Client: How does a nanobody grip a mostly helical surface where small hydrophobic side chains lie among charges of both signs? My target is a DUF4440 domain-containing protein from Burkholderiaceae.

Target sequence: MQEDFQQAVEAIERVRCEATLGDDWTTLAQIFSNELAFVHSTGYVHDKIGYLDFLRTRVKTLRISRPASPTCKIMRGGVLVFGPIDQQMERRADAGIVNVSGWTTQLWTRNDNAWKLIHQQSTRRSE

Starting nanobody: DVQLQASGGGSVQAGGSLRLSCVASQNIYNMIVVGWYRQVPGSQRERVALIINGGPVYAGSVEGRFTISRDNAKNSIYLQMNNLKPEDSAVYYCRAGGSKVYWGQGTQVTVSS

Predicted complex (target, then binder):
């Protein structure tokens, strides 16, 4: 039961990273809750539509990986996922390269066997 | 470990149809992500179709022409490919899994003009 939830969320998080890298907006829209709050390491906050628009129009993700397996905590209302993430992005406006080493805290909820990302909090890792 | 056996590839003229099958060595009821990818030599493997959270997601280039399905009783994943185009020529790989990702060995699809 708990192992099944962890395996499911890990599978979908892997697909989220792949879809971000591949500009797969349709898959991302299936993963994101309509109640998504996405907090960037810069302090900007997007809802689902805003974050998809940001990925489509403002940056191209060149690399995204998790350098270590995230920890998962199973809770009554969902799954908390915490771990490191590395990203390289290109700004679409000027082709500038941005590298981010960060921590992510994610909350995933489940409705009728559908796991949705409802919150992602990103914080820059210290040097 | 789960082993995936892909089949159903072959050569067909443009406008034709093929049905790919992928049989898993174990029960796949709990595998929330299953699907098909394809790869042309020199390119990265790309998503063709996934069943994720119980619903299908398709690449834009195949939507309306391809249909993914799964049969949990037969531990199988299918891809019905209609109105095939030369651009669909690739090696098709099935995928299944959770924390671990399992890949089939691939099946070649070749569509000639």
């Amino acid at each position: 039961m708990q192992e099944d939830f962890q395996q499911a969320v890990e599978a979908i998080e892997r697909v989220r990273c792949e879809a971000t890298l591949g500009d797969d907006w349709t898959t991302l829209a299936q993963i994101f809750s309509n109640e998504l709050a996405f907090v960037h390491s810069t302090g900007y906050v997007h809802d689902k539509i805003g974050y998809l628009d940001f990925l489509r129009t403002r940056v191209k993700t060149l690399r995204i990986s998790r350098p270590a397996s995230p920890t998962c905590k199973i809770m009554r209302g969902g799954v908390l996922v915490f771990g490191p993430i590395d990203q390289q992005m290109e700004r679409r406006a000027d082709a500038g390269i941005v590298n981010v080493s960060g921590w992510t805290t994610q909350l995933w909820t489940r409705n009728d066997n559908a796991w949705k990302l409802i919150h992602q909090q990103s914080t820059r890792r210290s040097e | 470990d789960v082993q995936l056996q892909a089949s159903g590839g072959g050569s067909v003229q443009a406008g034709g149809s093929l049905r790919l099958s992928c049989v898993a060595s174990q029960n796949i009821y709990n595998m929330i992500v299953v699907g098909w990818y394809r790869q042309v030599p020199g390119s990265q493997r790309e998503r063709v179709a996934l069943i994720i959270n119980g619903g299908p997601v398709y690449a834009g280039s195949v939507e309306g022409r391809f249909t993914i399905s799964r049969d949990n009783a037969k531990n199988s994943i299918y891809l019905q490919m209609n109105n095939l185009k030369p651009e669909d020529s690739a090696v098709y790989y099935c995928r299944a899994g959770g924390s671990k990702v399992y890949w089939g060995q691939g099946t070649q699809v070749t569509v000639s003009s």

Consultant: It must cover the nonpolar patch while accommodating the charges. Every structure and outcome here is computed, with modelled interfaces standing in for binding measurements. Numbering runs sequentially along each chain, without an antibody scheme.

Initially, the nanobody's CDR1 covers target Ala8, Ala11, Ile12 and Val15. CDR2 reaches target Thr26, Thr27, Gln30 and the strand residues Ala114 and Trp115, while CDR3 meets target Glu10, Arg14 and Glu18. Each mutant is compared with the template, the best nanobody so far.

Client: What does Asn53 to Asp do in CDR2?

Consultant: Asn53 rests against target Ala114 and Trp115, hydrogen bonding to the latter's backbone. The mutant scores level with the template, which stays. Asp keeps that bond and pairs with target Arg110, but packing on Trp115 and some contacts elsewhere disappear, perhaps cancelling the gain.

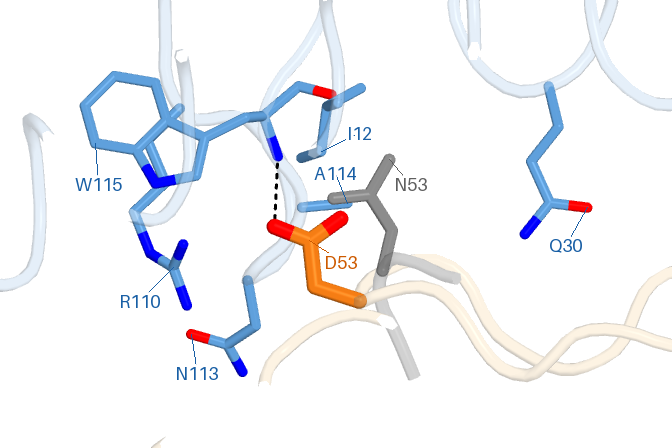
Asn53 to Asp near target Arg110, Ala114 and Trp115, with the old side chain gray, the new one orange and target residues blue. Throughout, dashed lines are the polar contacts of just the one model drawn; a bond that most other predictions lack is treated as absent in the text.

Client: And Gly97 to Ala in CDR3?

Consultant: Gly97 grazes target Ala11. The calculation disfavors this change, so it is dropped. Ala only brushes target Ala11 and Arg14; nanobody Gly98 gains a backbone bond to Arg14, while Ser99 loses its bond to target Glu10. The methyl may shift the loop for little return.

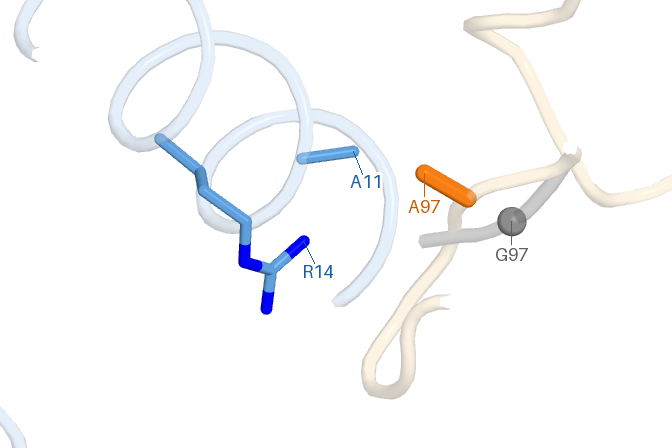
Gly97 to Ala beside target Ala11 and Arg14.

Client: What about Val33 to Ile in CDR1?

Consultant: Val33 sits against Ala11 and Val15 on the target helix. Ile scores far below the template and is discarded. No reliable binding arrangement emerges, which suggests this spot cannot fit an extra carbon.

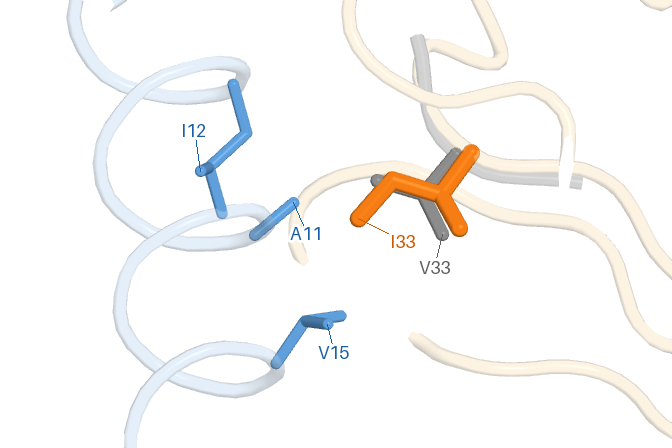
Val33 to Ile with target Ala11, Ile12 and Val15.

Client: Pro56 to Ile, in CDR2?

Consultant: Pro56 just reaches target Gln30. The mutant scores above the template and replaces it. Ile makes no consistent contact with the target, so contacts do not explain the gain.

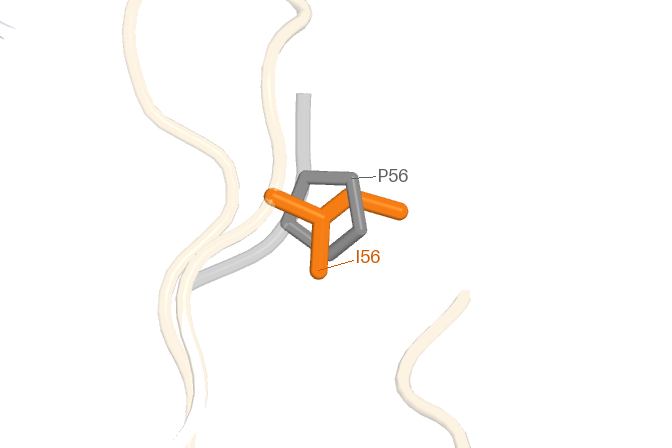
Pro56 to Ile, with no target residue near enough to draw.

Client: How does Gly98 to Asn fare in CDR3?

Consultant: Gly98 skims target Ala11. The calculation has no preference, so Gly stays. Asn lies against target Gln7 and bonds through its backbone to Arg14, apparently adding little in this setting.

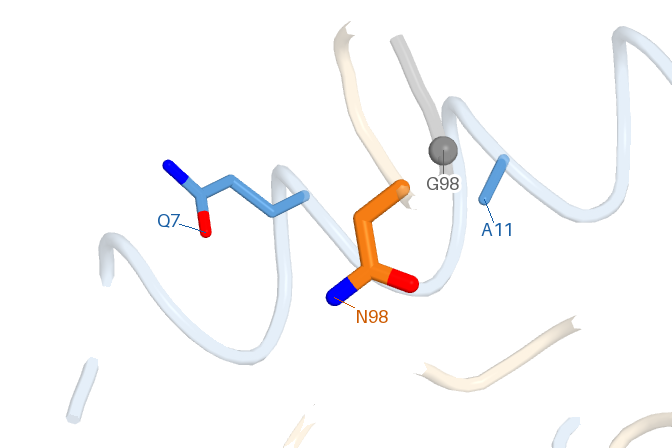
Gly98 to Asn near target Gln7 and Ala11.

Client: Suppose we shorten CDR3's Val101 to Ala?

Consultant: Val101 leans on target Arg14. The result is a tie, and Val is retained. Ala nearly loses that contact, so this packing probably contributes little.

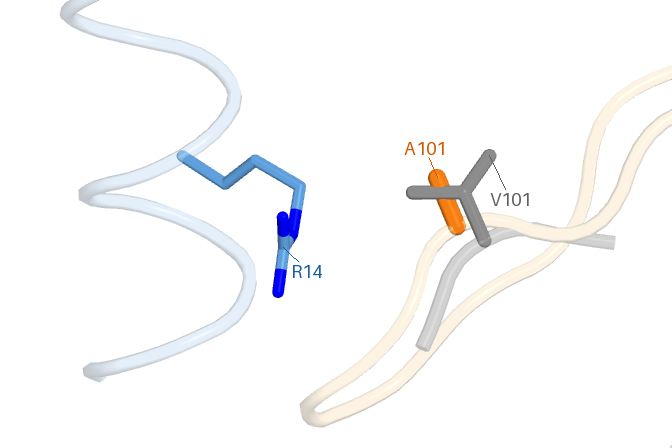
Val101 to Ala beside target Arg14.

Client: What happens with Gly55 to Glu in CDR2?

Consultant: Gly55 has glancing contact with target Gln30. This mutant scores about even, leaving the template unchanged. Glu packs and hydrogen bonds with Gln30 and forms a salt bridge to target Lys116. However, nanobody Ile52 leaves target Val15 and Ile31, and Asn53 leaves Ala114, possibly offsetting those gains.

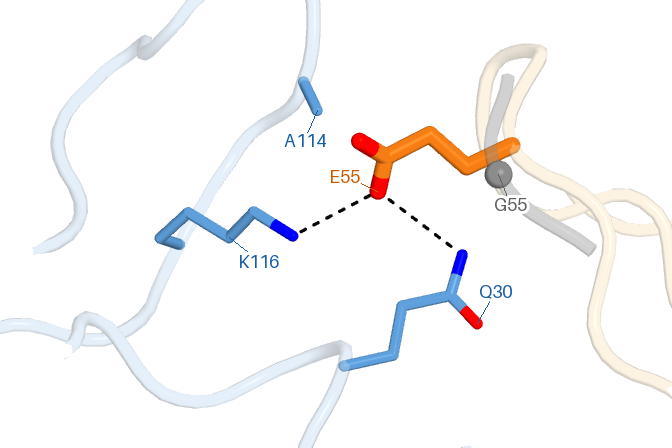
Gly55 to Glu with target Gln30, Ala114 and Lys116.

Client: And Ile52 to Leu in the same loop?

Consultant: Ile52 contacts target Val15 and Ile31. Neither version is favored, so Ile remains. Leu keeps Ile31 and trades Val15 for Ile12, suggesting that this hydrophobic patch accepts either shape.

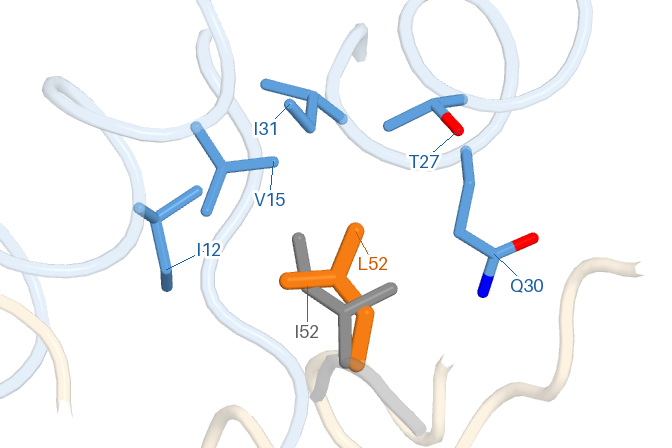
Ile52 to Leu among target Ile12, Val15 and Ile31.

Client: What if we combine Ile56 to Pro, Gly97 to Asp and Gly98 to Asn?

Consultant: Ile56 has no stable target contact, and both glycines graze target Ala11. The calculation favors the combination, which becomes the template. Asp97 forms a salt bridge with target Arg14, and Asn98 bonds to that arginine through its backbone. Pro56 has no lasting contact, and nanobody Ser99 releases target Glu10.

Charge pairing could explain why Asp appears acceptable where Ala was disfavored, but Asp97 is not tested alone and cannot take sole credit.

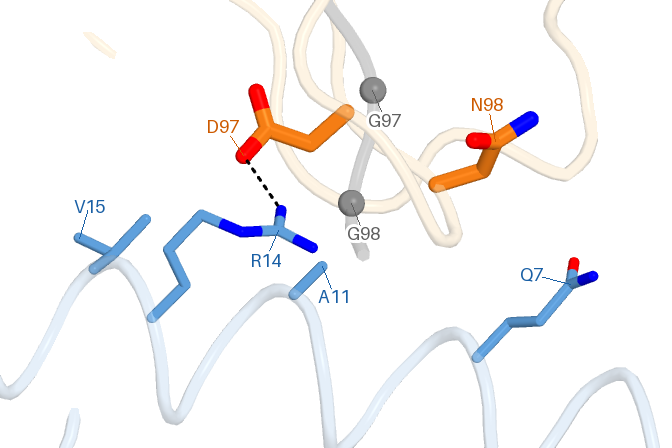
Gly97 to Asp and Gly98 to Asn near target Gln7, Ala11, Arg14 and Val15.

Client: How about Val57 to Phe in CDR2?

Consultant: Val57 nestles against target Thr26 and Gln30. Phe is strongly disfavored, and Val stays. The ring keeps Gln30 but loses Thr26, probably because it is too bulky to sit as valine does.

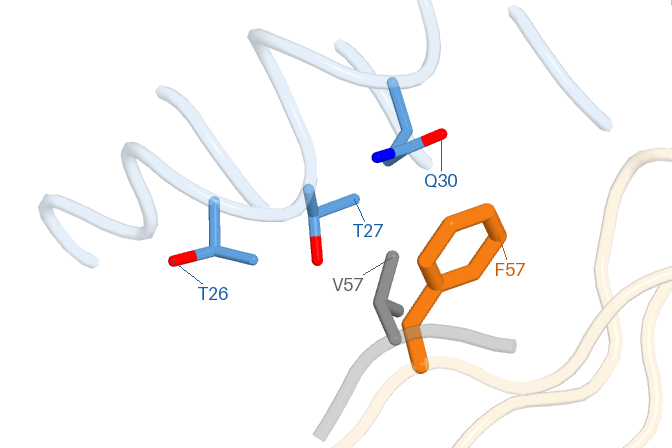
Val57 to Phe with target Thr26, Thr27 and Gln30.

Client: Ser99 to Tyr, in CDR3?

Consultant: Ser99 bonds to target Arg14 through its backbone. The mutant scores much the same and is not adopted. Tyr preserves the bond and adds packing on target Gln7. A backbone interaction plausibly leaves latitude in side-chain choice.

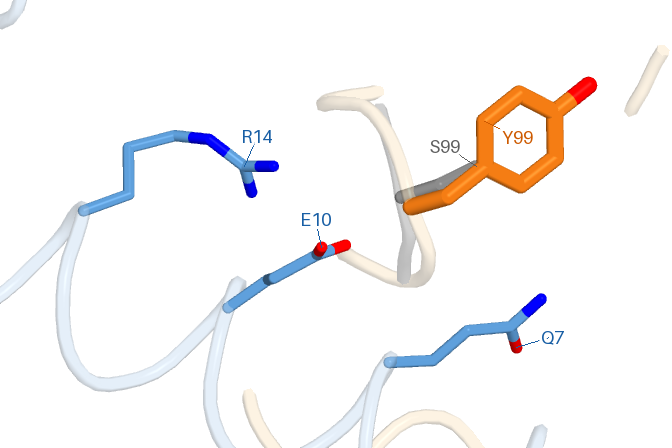
Ser99 to Tyr near target Gln7, Glu10 and Arg14.

Client: What does Gly55 to Glu do on the present template?

Consultant: Gly55 still only brushes target Gln30. Here Glu scores above the template and is carried forward. Its backbone bonds to Gln30, and nanobody Asn98 gains packing on target Gln7. The Lys116 salt bridge is absent, but so are the earlier packing losses. The value of this change seems to depend on the rest of the nanobody.

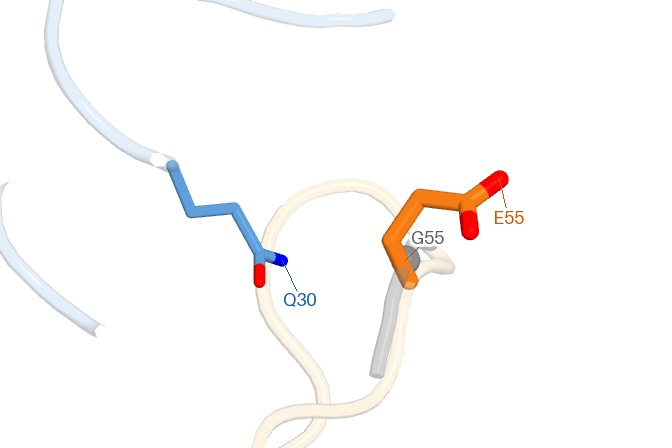
Gly55 to Glu beside target Gln30.

Client: And Asn53 to Phe?

Consultant: Asn53 still packs against target Ala114 and Trp115 and bonds to the Trp115 backbone. The mutant scores below the template and is set aside. Phe spreads over target Arg110, Asn113, Ala114 and Trp115, but cannot supply the hydrogen bond that Asn and Asp both make. That loss may outweigh the wider contact, although backbone bonds from nanobody Ile52 and Ser99 also vanish.

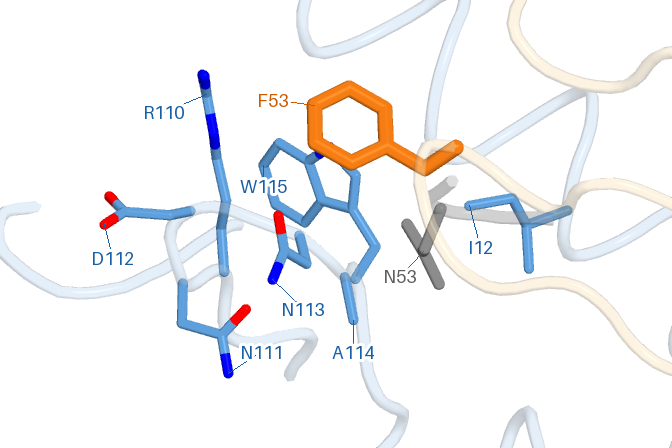
Asn53 to Phe with target Arg110, Asn113, Ala114 and Trp115.

Client: What about Asn98 to His?

Consultant: Asn98 touches target Gln7 and bonds to Arg14 through its backbone. The calculation rates them about equally, so Asn stays. His keeps the bond without the Gln7 packing, which therefore looks dispensable. Nanobody Val33 gains target Ile12, while Ser99 loses its Arg14 bond.

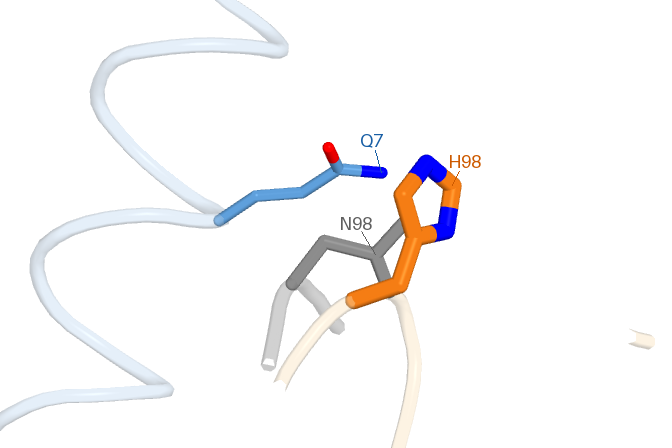
Asn98 to His near target Gln7.

Client: And Asn98 to Tyr?

Consultant: Starting from those same Gln7 and Arg14 contacts, Tyr also scores level, and the template stands. It retains both, with the same shifts at nanobody Val33 and Ser99. Side-chain identity seems to matter little here.

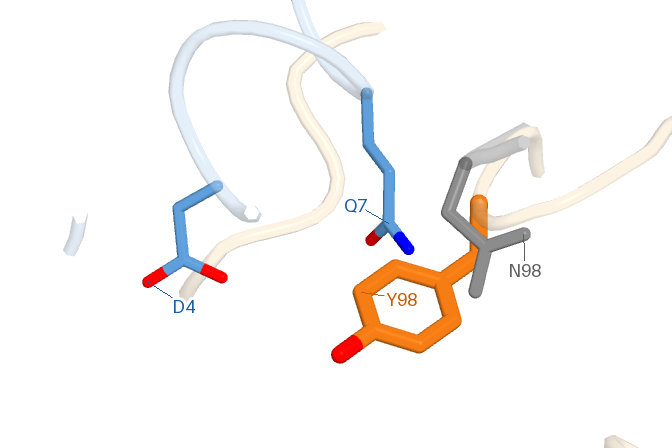
Asn98 to Tyr near target Asp4 and Gln7.

Client: What of Asn30 to Phe, Val57 to Ala and Asp97 to Gly together?

Consultant: Asn30, in CDR1, lightly touches target Asp4, Val57 rests on target Thr26, and Asp97 pairs with target Arg14. This mutant falls far below the template and is not kept. No dependable complex is predicted. Lost packing, the missing salt bridge or the added ring could each contribute, and their effects cannot be separated.

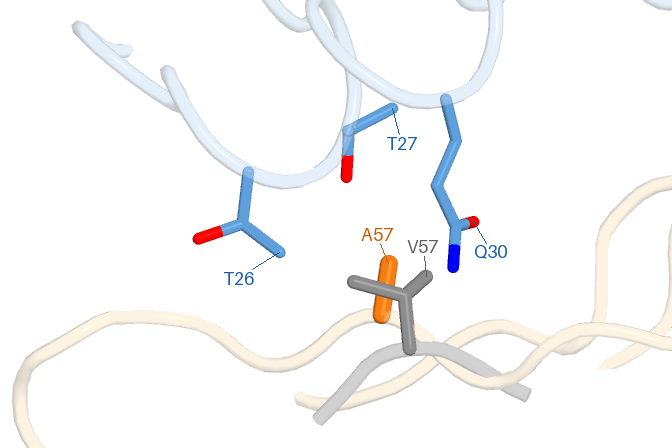
Val57 to Ala with target Thr26, Thr27 and Gln30.

Client: Which design comes out best overall?

Consultant: The one carrying Gly55 to Glu, Gly97 to Asp and Gly98 to Asn, with the original Pro56 restored. It scores far above the start, and its interface is predicted with confidence.

Final nanobody: DVQLQASGGGSVQAGGSLRLSCVASQNIYNMIVVGWYRQVPGSQRERVALIINGEPVYAGSVEGRFTISRDNAKNSIYLQMNNLKPEDSAVYYCRADNSKVYWGQGTQVTVSS

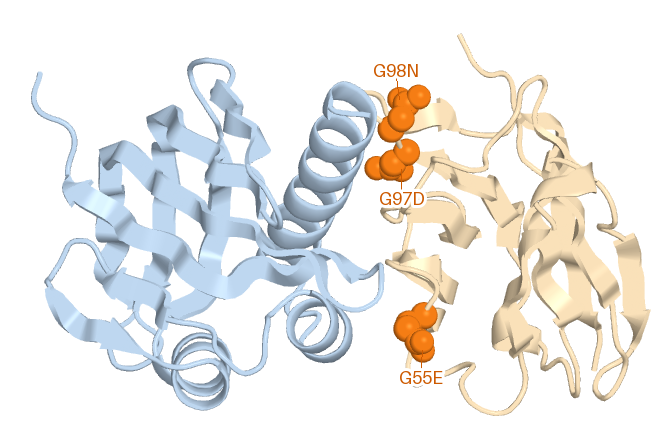
The final complex, with the target pale blue, the nanobody pale orange and side chains differing from the start as orange spheres.

Client: So what does this target want from a binder?

Consultant: The predictions favor closely fitted aliphatic side chains: Val33 against target Ala11 and Val15, Ile or Leu at 52 near target Ile12, and Val57 on target Thr26. They also favor Asn or Asp at 53, bonding to the target's Trp115 backbone. The preferred combination places Asp97 and the backbone at 98 and 99 against target Arg14, with Glu55 helping once that CDR3 is present.

Nanobody Ile32 covers target Ala8 and Ile12, while Arg47 and Arg95 pair with target Asp24 and Glu18 respectively, though none is varied. Positions 98, 99 and 101 tolerate the substitutions tried. The calculation argues against Ile at 33, Phe at 53 or 57 and Ala at 97, and against assuming that added contacts bring stronger predicted binding.